The target is a MerR family transcriptional regulator from Brevibacterium.

Target sequence: MHIYLADRRYFVKRTGGKLLEEFFAVVGASRGRTFSISVVAEMTGMGVQTLRQYESRGLVAPSRTNGGTRRYNRGDIARLRRVRELVDMGANLASIGIILDLQDENDSLRYELRRTQ

Starting antibody Fv, with its heavy and light chains each numbered sequentially: VH: DVQLQESGPSLVKPSQTLSLTCSVTGDTYGVGQLSWIRKFPGNRLEYMGYVHIKGNTYYNPSLKSRISITRDTSKNQYYLDLNSVTTEDTATYYCANTVEGYWGQGTLVTVSA VL: DIVLTQSPATLSVTPGNSVSLSCRASQSVDNELHWYQQKSHESPRLLIKFASTLVSGIPSRFSGSGSGTDFTLSINSVETEDFGMYFCQQDYSSRSTFGGGTKLEIK

All structures and binding outcomes here are predictions from modeled complexes, not measurements.

The first round mutates light threonine 53 to arginine. The threonine, in CDR-L2, hydrogen bonds to target Gln49. The variant is predicted to bind worse and is set aside. Its pose is uncertain, but arginine may be too long to replace that close polar contact.

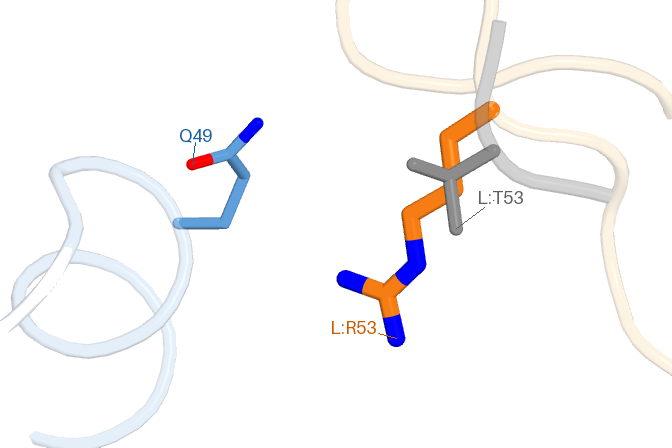
Light threonine 53 to arginine beside target Gln49, with the old side chain gray, the new one orange and the target blue. Only one of the repeated predictions is pictured each time, with dashes for its possible hydrogen bonds; only those that persist from model to model count as bonds in the text.

Round two changes light aspartate 91 and light serine 94, both in CDR-L3, to tryptophan. The aspartate forms a salt bridge with target Arg52, while the serine lies against target Arg64 and Gly68 and shares a backbone hydrogen bond with the glycine. The pair ranks worse, and no reliable pose emerges. Lost charge or added bulk could be responsible.

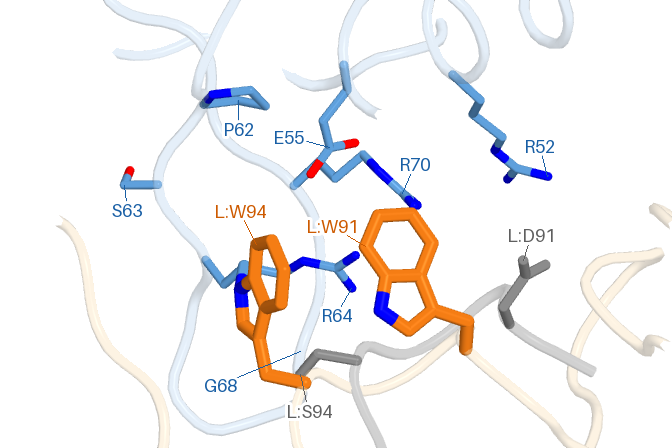
Light aspartate 91 and serine 94 to tryptophan, near target Arg52, Arg64, Gly68 and Arg70.

In round three, heavy tyrosine 29 to aspartate replaces a CDR-H1 ring that rests on target Ile98. Predicted binding is about the same, and the working design keeps its tyrosine. The aspartate cannot be placed with confidence, but the result suggests that the ring contributes little.

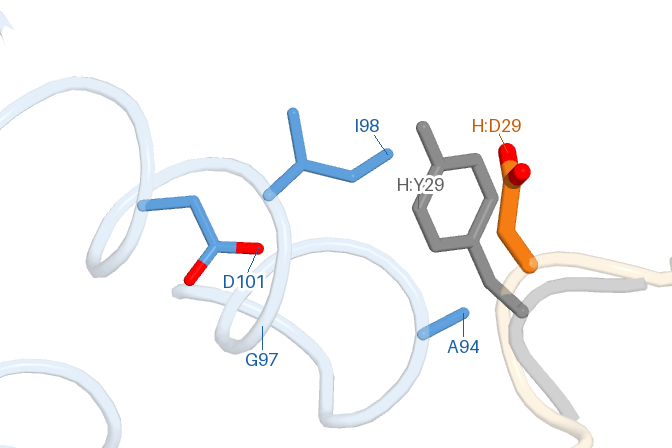
Heavy tyrosine 29 to aspartate, with target Ala94, Gly97, Ile98 and Asp101.

Round four mutates heavy isoleucine 53 to threonine in CDR-H2, where the isoleucine sits against target Gly58. The change is computed to be unfavorable, and the new contacts are uncertain. Glycine leaves its backbone exposed, and a smaller, more polar side chain probably covers that surface less well.

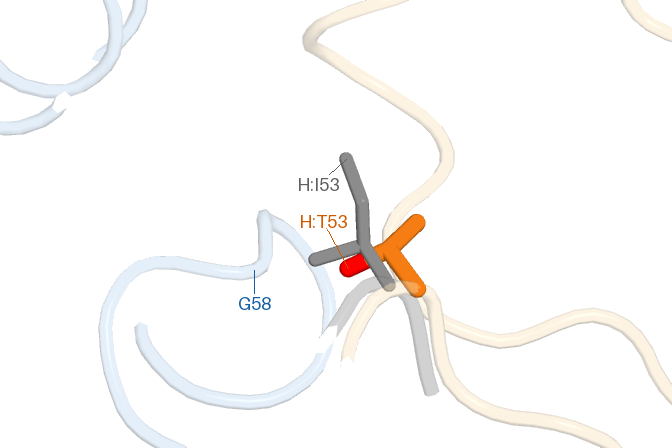
Heavy isoleucine 53 to threonine, with target Gly58.

Round five combines heavy glycine 32 to glutamate in CDR-H1 with heavy asparagine 56 to tryptophan in CDR-H2. The glycine shares a backbone hydrogen bond with target Ser56, and the asparagine bonds to the backbone of target Ala61 and Pro62. This variant is predicted to bind more weakly. It has no dependable pose, though either larger residue might crowd a spot where the binder closely approaches the target backbone.

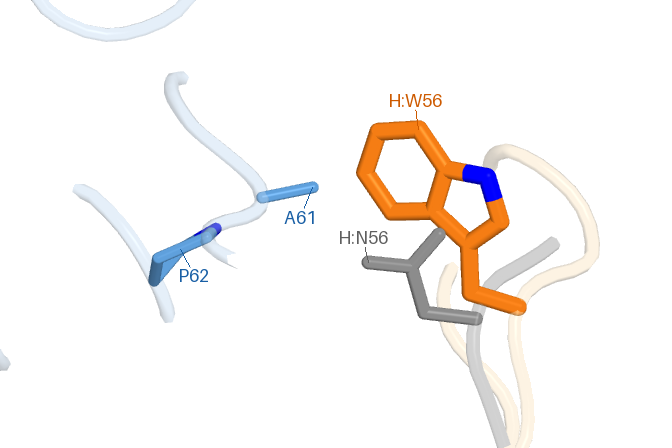
Heavy asparagine 56 to tryptophan, overlaid on the earlier design's pose beside target Ala61 and Pro62.

Round six changes light serine 93 to threonine. This CDR-L3 serine only grazes target Arg64, Gly67 and Gly68. The variant is predicted to bind far better and becomes the working design. The threonine settles against target Gly68, and light Glu32 gains a salt bridge to target Arg70. Some contacts loosen: heavy Tyr50 with target Arg64, heavy Asn56 with target Ala61, and the packing of light Ser94 against target Gly68. The branched side chain may fill a small gap and steady the loop in a position that favors the new charge pair.

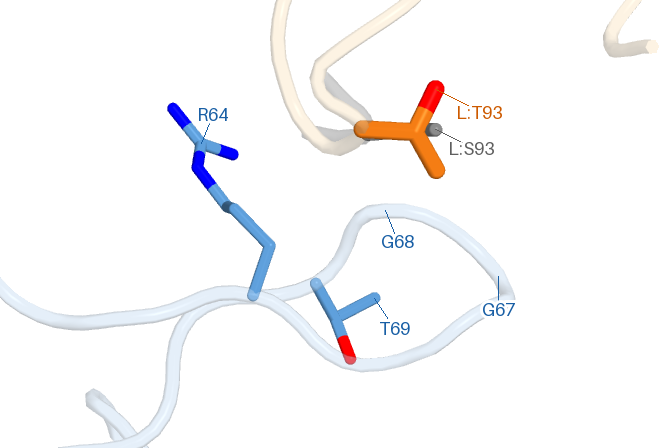
Light serine 93 to threonine, with target Arg64, Gly67, Gly68 and Thr69.

In round seven, light aspartate 91 to glutamate lengthens an acid paired with target Arg52. The result ranks worse than the working design. The salt bridge survives, but light Ser94 no longer rests against target Arg64. Charge alone seems insufficient here, perhaps because the extra methylene displaces the loop.

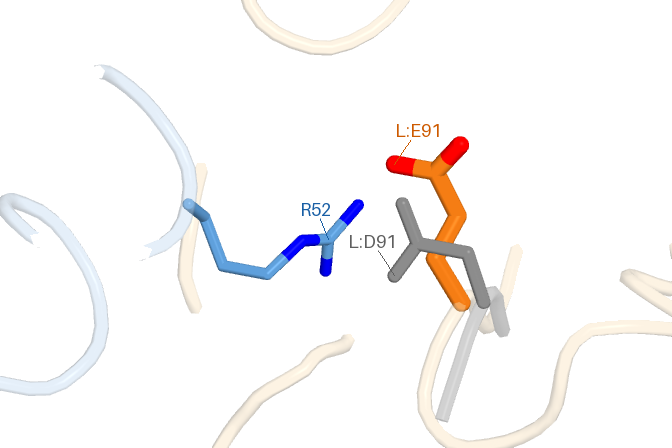
Light aspartate 91 to glutamate, with target Arg52.

Round eight mutates light glutamate 32 to tyrosine in CDR-L1, where the glutamate now bridges target Arg52 and Arg70. Binding is predicted to be far weaker. Although the new arrangement is unclear, a neutral ring cannot form either salt bridge, which likely accounts for the loss.

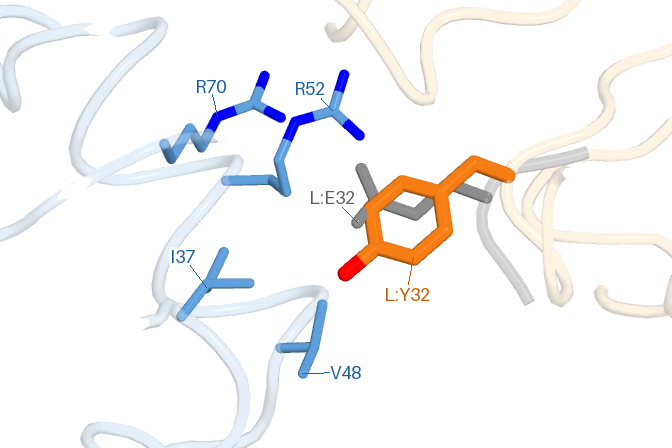
Light glutamate 32 to tyrosine, with target Ile37, Val48, Arg52 and Arg70.

Round nine pairs heavy tyrosine 29 to leucine with heavy valine 99 to isoleucine. In the working design the tyrosine touches target Ala94 and Ile98, and the valine, in CDR-H3, lies against target Arg52 and Ser56. Together the mutations are computed to be unfavorable. The leucine retains only the target Ile98 contact, while the isoleucine keeps both of the valine's partners. Since heavy position 29 tolerated aspartate earlier, crowding at heavy position 99 is plausible, but this round cannot separate the two.

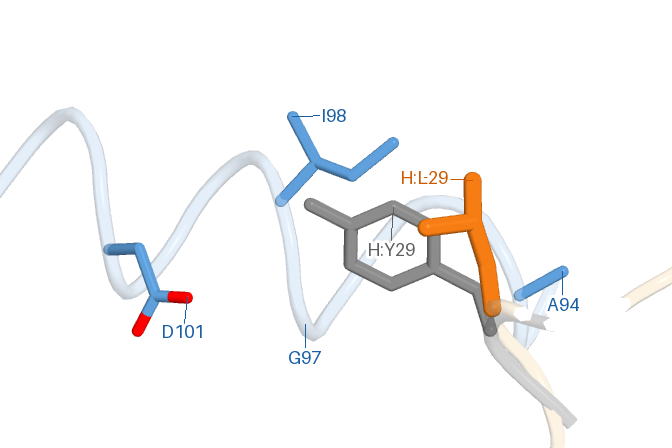
Heavy tyrosine 29 to leucine, with target Ala94, Gly97, Ile98 and Asp101.

Round ten changes light lysine 49 to aspartate and light aspartate 91 to methionine. The lysine is a framework residue that just brushes target Gln49, and the original aspartate pairs with target Arg52. The variant ranks far worse and yields no trustworthy pose. Losing the salt bridge is a likely cause, although the framework charge reversal may also matter.

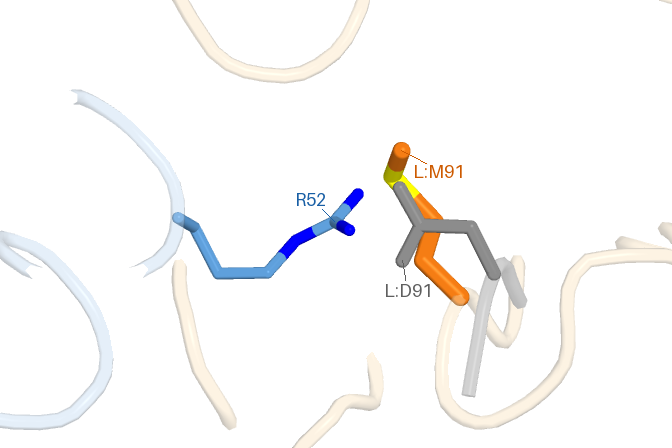
Light aspartate 91 to methionine, with target Arg52.

Round eleven mutates heavy leucine 34 to tryptophan in CDR-H1 and heavy threonine 57 to isoleucine in CDR-H2. Neither original residue makes a lasting target contact. The variant is predicted to bind worse. The new residues make no lasting contact either, yet the interface shifts. Heavy His52 loses its hold on target Val60 and Ala61, and heavy Ile53 leaves target Gly58, while heavy Val31, light Asp91 and light Ser94 gain contacts with target Arg57, Arg70 and Gly68, respectively. The indirect disturbance of CDR-H2 appears to outweigh those gains.

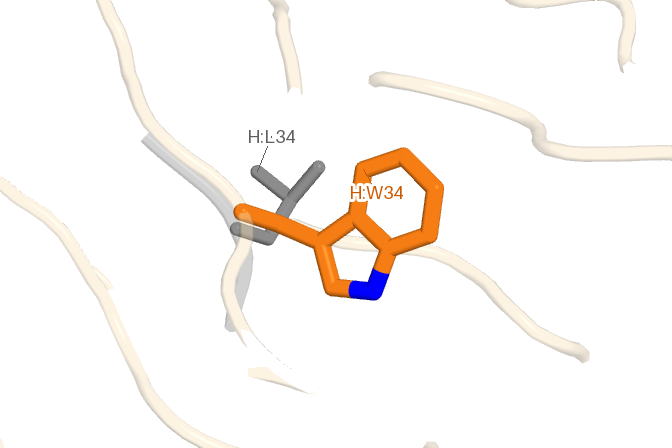
Heavy leucine 34 to tryptophan, with no target residue near enough to be drawn.

Round twelve combines heavy tyrosine 50 to phenylalanine with heavy glutamate 100 to glutamine. The CDR-H2 tyrosine now scarcely reaches target Arg64, whereas the CDR-H3 glutamate forms a salt bridge with target Arg57. The combination is computed to be strongly unfavorable. The phenylalanine rests against target Arg64, but the glutamine only skims target Ser56 and Arg57, and light Glu32 loses its bridge to target Arg70. Light Asp91 and Ser94 gain hydrogen bonds, which apparently do not compensate. The lost charge pairs offer the likeliest explanation, though neither mutation is tested alone.

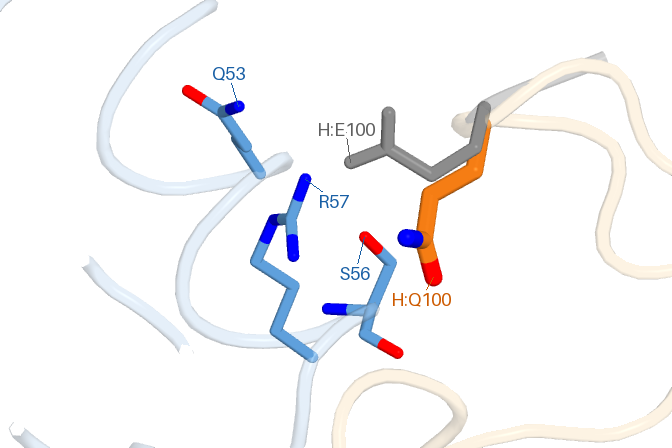
Heavy glutamate 100 to glutamine, with target Gln53, Ser56 and Arg57.

In round thirteen, heavy valine 99 to asparagine alters the side chain nestled against target Arg52 and Ser56. The variant is predicted to bind far more weakly, and its geometry is unresolved. An amide may pay to shed water here without finding hydrogen bond partners, whereas a compact nonpolar group fits at little cost.

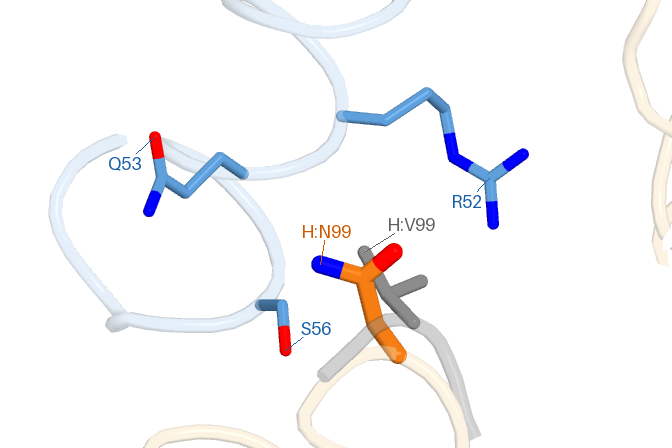
Heavy valine 99 to asparagine, with target Arg52, Gln53 and Ser56.

Round fourteen mutates heavy lysine 54 to arginine. The CDR-H2 lysine touches target Ala61 and sits near the like charge of target Arg79. This design is predicted to bind more tightly, and the mutation is carried forward. The arginine lies against target Val60, Ala61 and Arg79. Its broad, flat guanidinium group probably adds useful packing, even though the positive charges remain close.

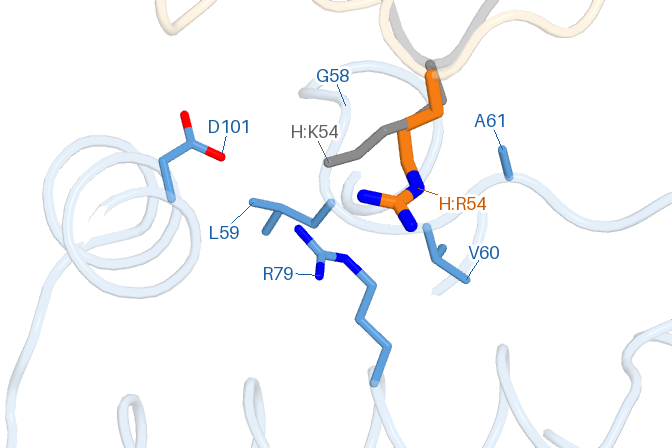
Heavy lysine 54 to arginine, near target Val60, Ala61 and Arg79.

In round fifteen, light phenylalanine 50 to tyrosine adds a hydroxyl to a CDR-L2 ring that leans on target Gln49 and Arg52. The variant ranks far worse. The ring keeps both partners, light Asp91 gains a backbone hydrogen bond to target Arg52, and heavy Asn97 loses its bond to the backbone of target Ser56. These modest changes do not explain so large a drop.

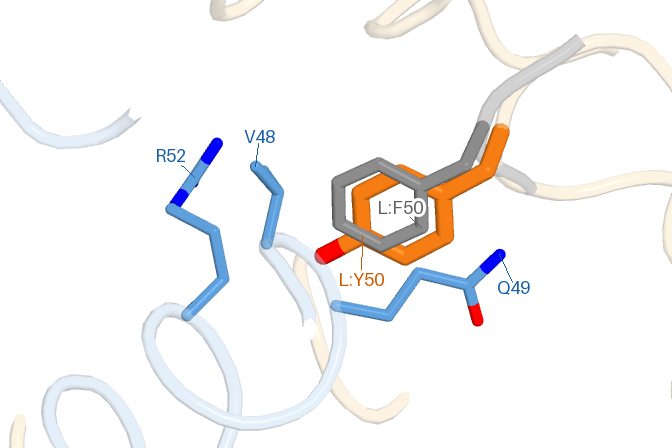
Light phenylalanine 50 to tyrosine, with target Val48, Gln49 and Arg52.

Round sixteen pairs heavy glycine 30 to lysine with light glutamate 32 to aspartate. The CDR-H1 glycine makes only glancing contact with target Ser56 and Arg57, and the glutamate bridges target Arg52 and Arg70. The pair is computed to be favorable, and both mutations enter the working design. The aspartate keeps both salt bridges, and the lysine lies along target Arg57 despite their like charges. Light Asp91 gains a backbone hydrogen bond to target Arg70, while heavy Tyr29 leaves target Ile98. The benefit could come from the shorter acid, the lysine's packing or both.

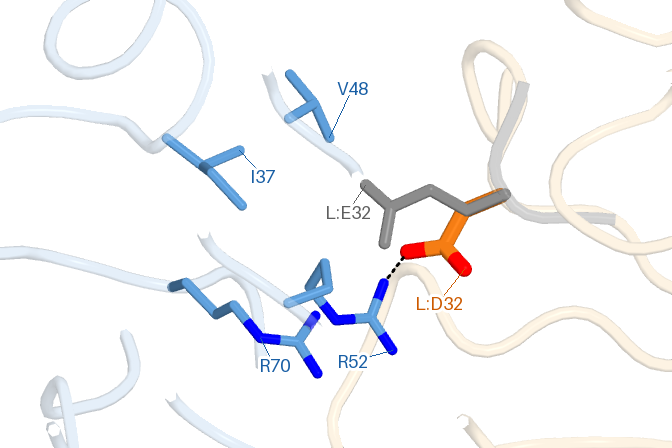
Light glutamate 32 to aspartate, with target Ile37, Val48, Arg52 and Arg70.

Round seventeen mutates heavy glutamine 33 to methionine in CDR-H1, where the glutamine bonds backbone to backbone with target Ser56. The ranking is essentially unchanged, so glutamine stays. The methionine preserves that bond and adds packing against target Glu55 and Ser56, while heavy Glu100 gains a hydrogen bond to target Gln53. The backbone bond, which either residue can supply, may be what matters here.

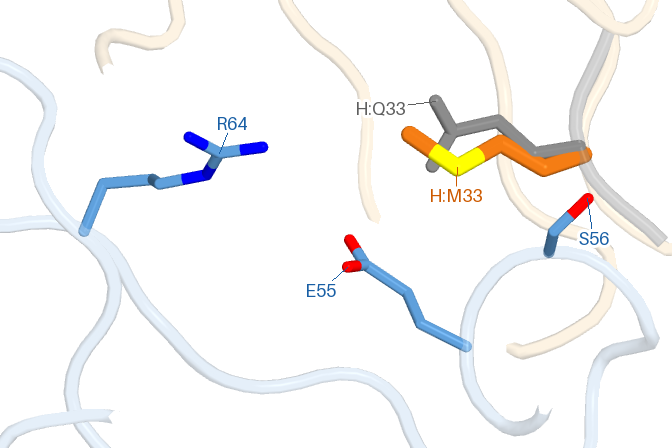
Heavy glutamine 33 to methionine, with target Glu55, Ser56 and Arg64.

The best design overall comes from round sixteen. It carries light serine 93 to threonine, heavy lysine 54 to arginine, heavy glycine 30 to lysine and light glutamate 32 to aspartate. It is predicted to bind far better than the starting antibody, and its interface is modeled with confidence.

Final sequence: VH: DVQLQESGPSLVKPSQTLSLTCSVTGDTYKVGQLSWIRKFPGNRLEYMGYVHIRGNTYYNPSLKSRISITRDTSKNQYYLDLNSVTTEDTATYYCANTVEGYWGQGTLVTVSA VL: DIVLTQSPATLSVTPGNSVSLSCRASQSVDNDLHWYQQKSHESPRLLIKFASTLVSGIPSRFSGSGSGTDFTLSINSVETEDFGMYFCQQDYTSRSTFGGGTKLEIK

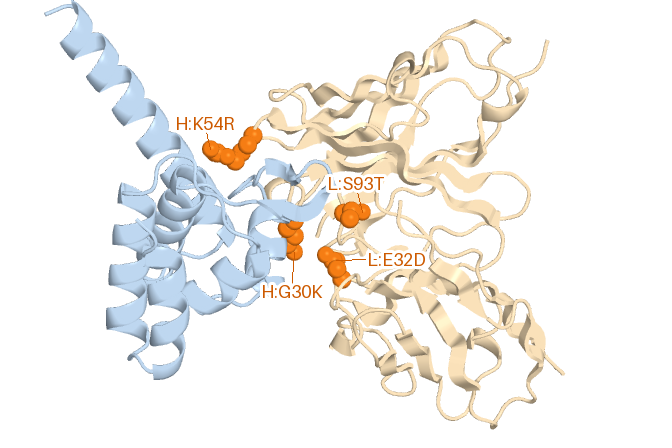
The whole final complex, with the target pale blue, the binder pale orange and the side chains that differ from the start as orange spheres.

Against this target, the predictions favor acidic side chains facing its arginines: light position 32 toward target Arg52 and Arg70, light position 91 toward target Arg52, and heavy position 100 toward target Arg57. Length matters too, since aspartate is preferred at light 91, while either acid makes the bridges at light 32. Beside these charges, the models favor closely fitted nonpolar residues, with heavy Val99 and light Phe50 against target Arg52 and heavy Ile53 over target Gly58. Heavy Gly32, Gln33, His52, Asn56 and Asn97 and light Ser94 supply hydrogen bonds to the target backbone.

The clearest predicted gains come from conservative changes that add packing, namely threonine at light 93 and arginine at heavy 54. Heavy Lys30 and light Asp32 are supported only as a pair, and heavy positions 29 and 33 appear more tolerant. The predictions argue against neutralizing the acids, adding polar groups at the three fitted nonpolar positions, or replacing light Thr53 with arginine. They also suggest caution with bulky residues in the loops, since every pair of mutations that introduces tryptophan ranks worse.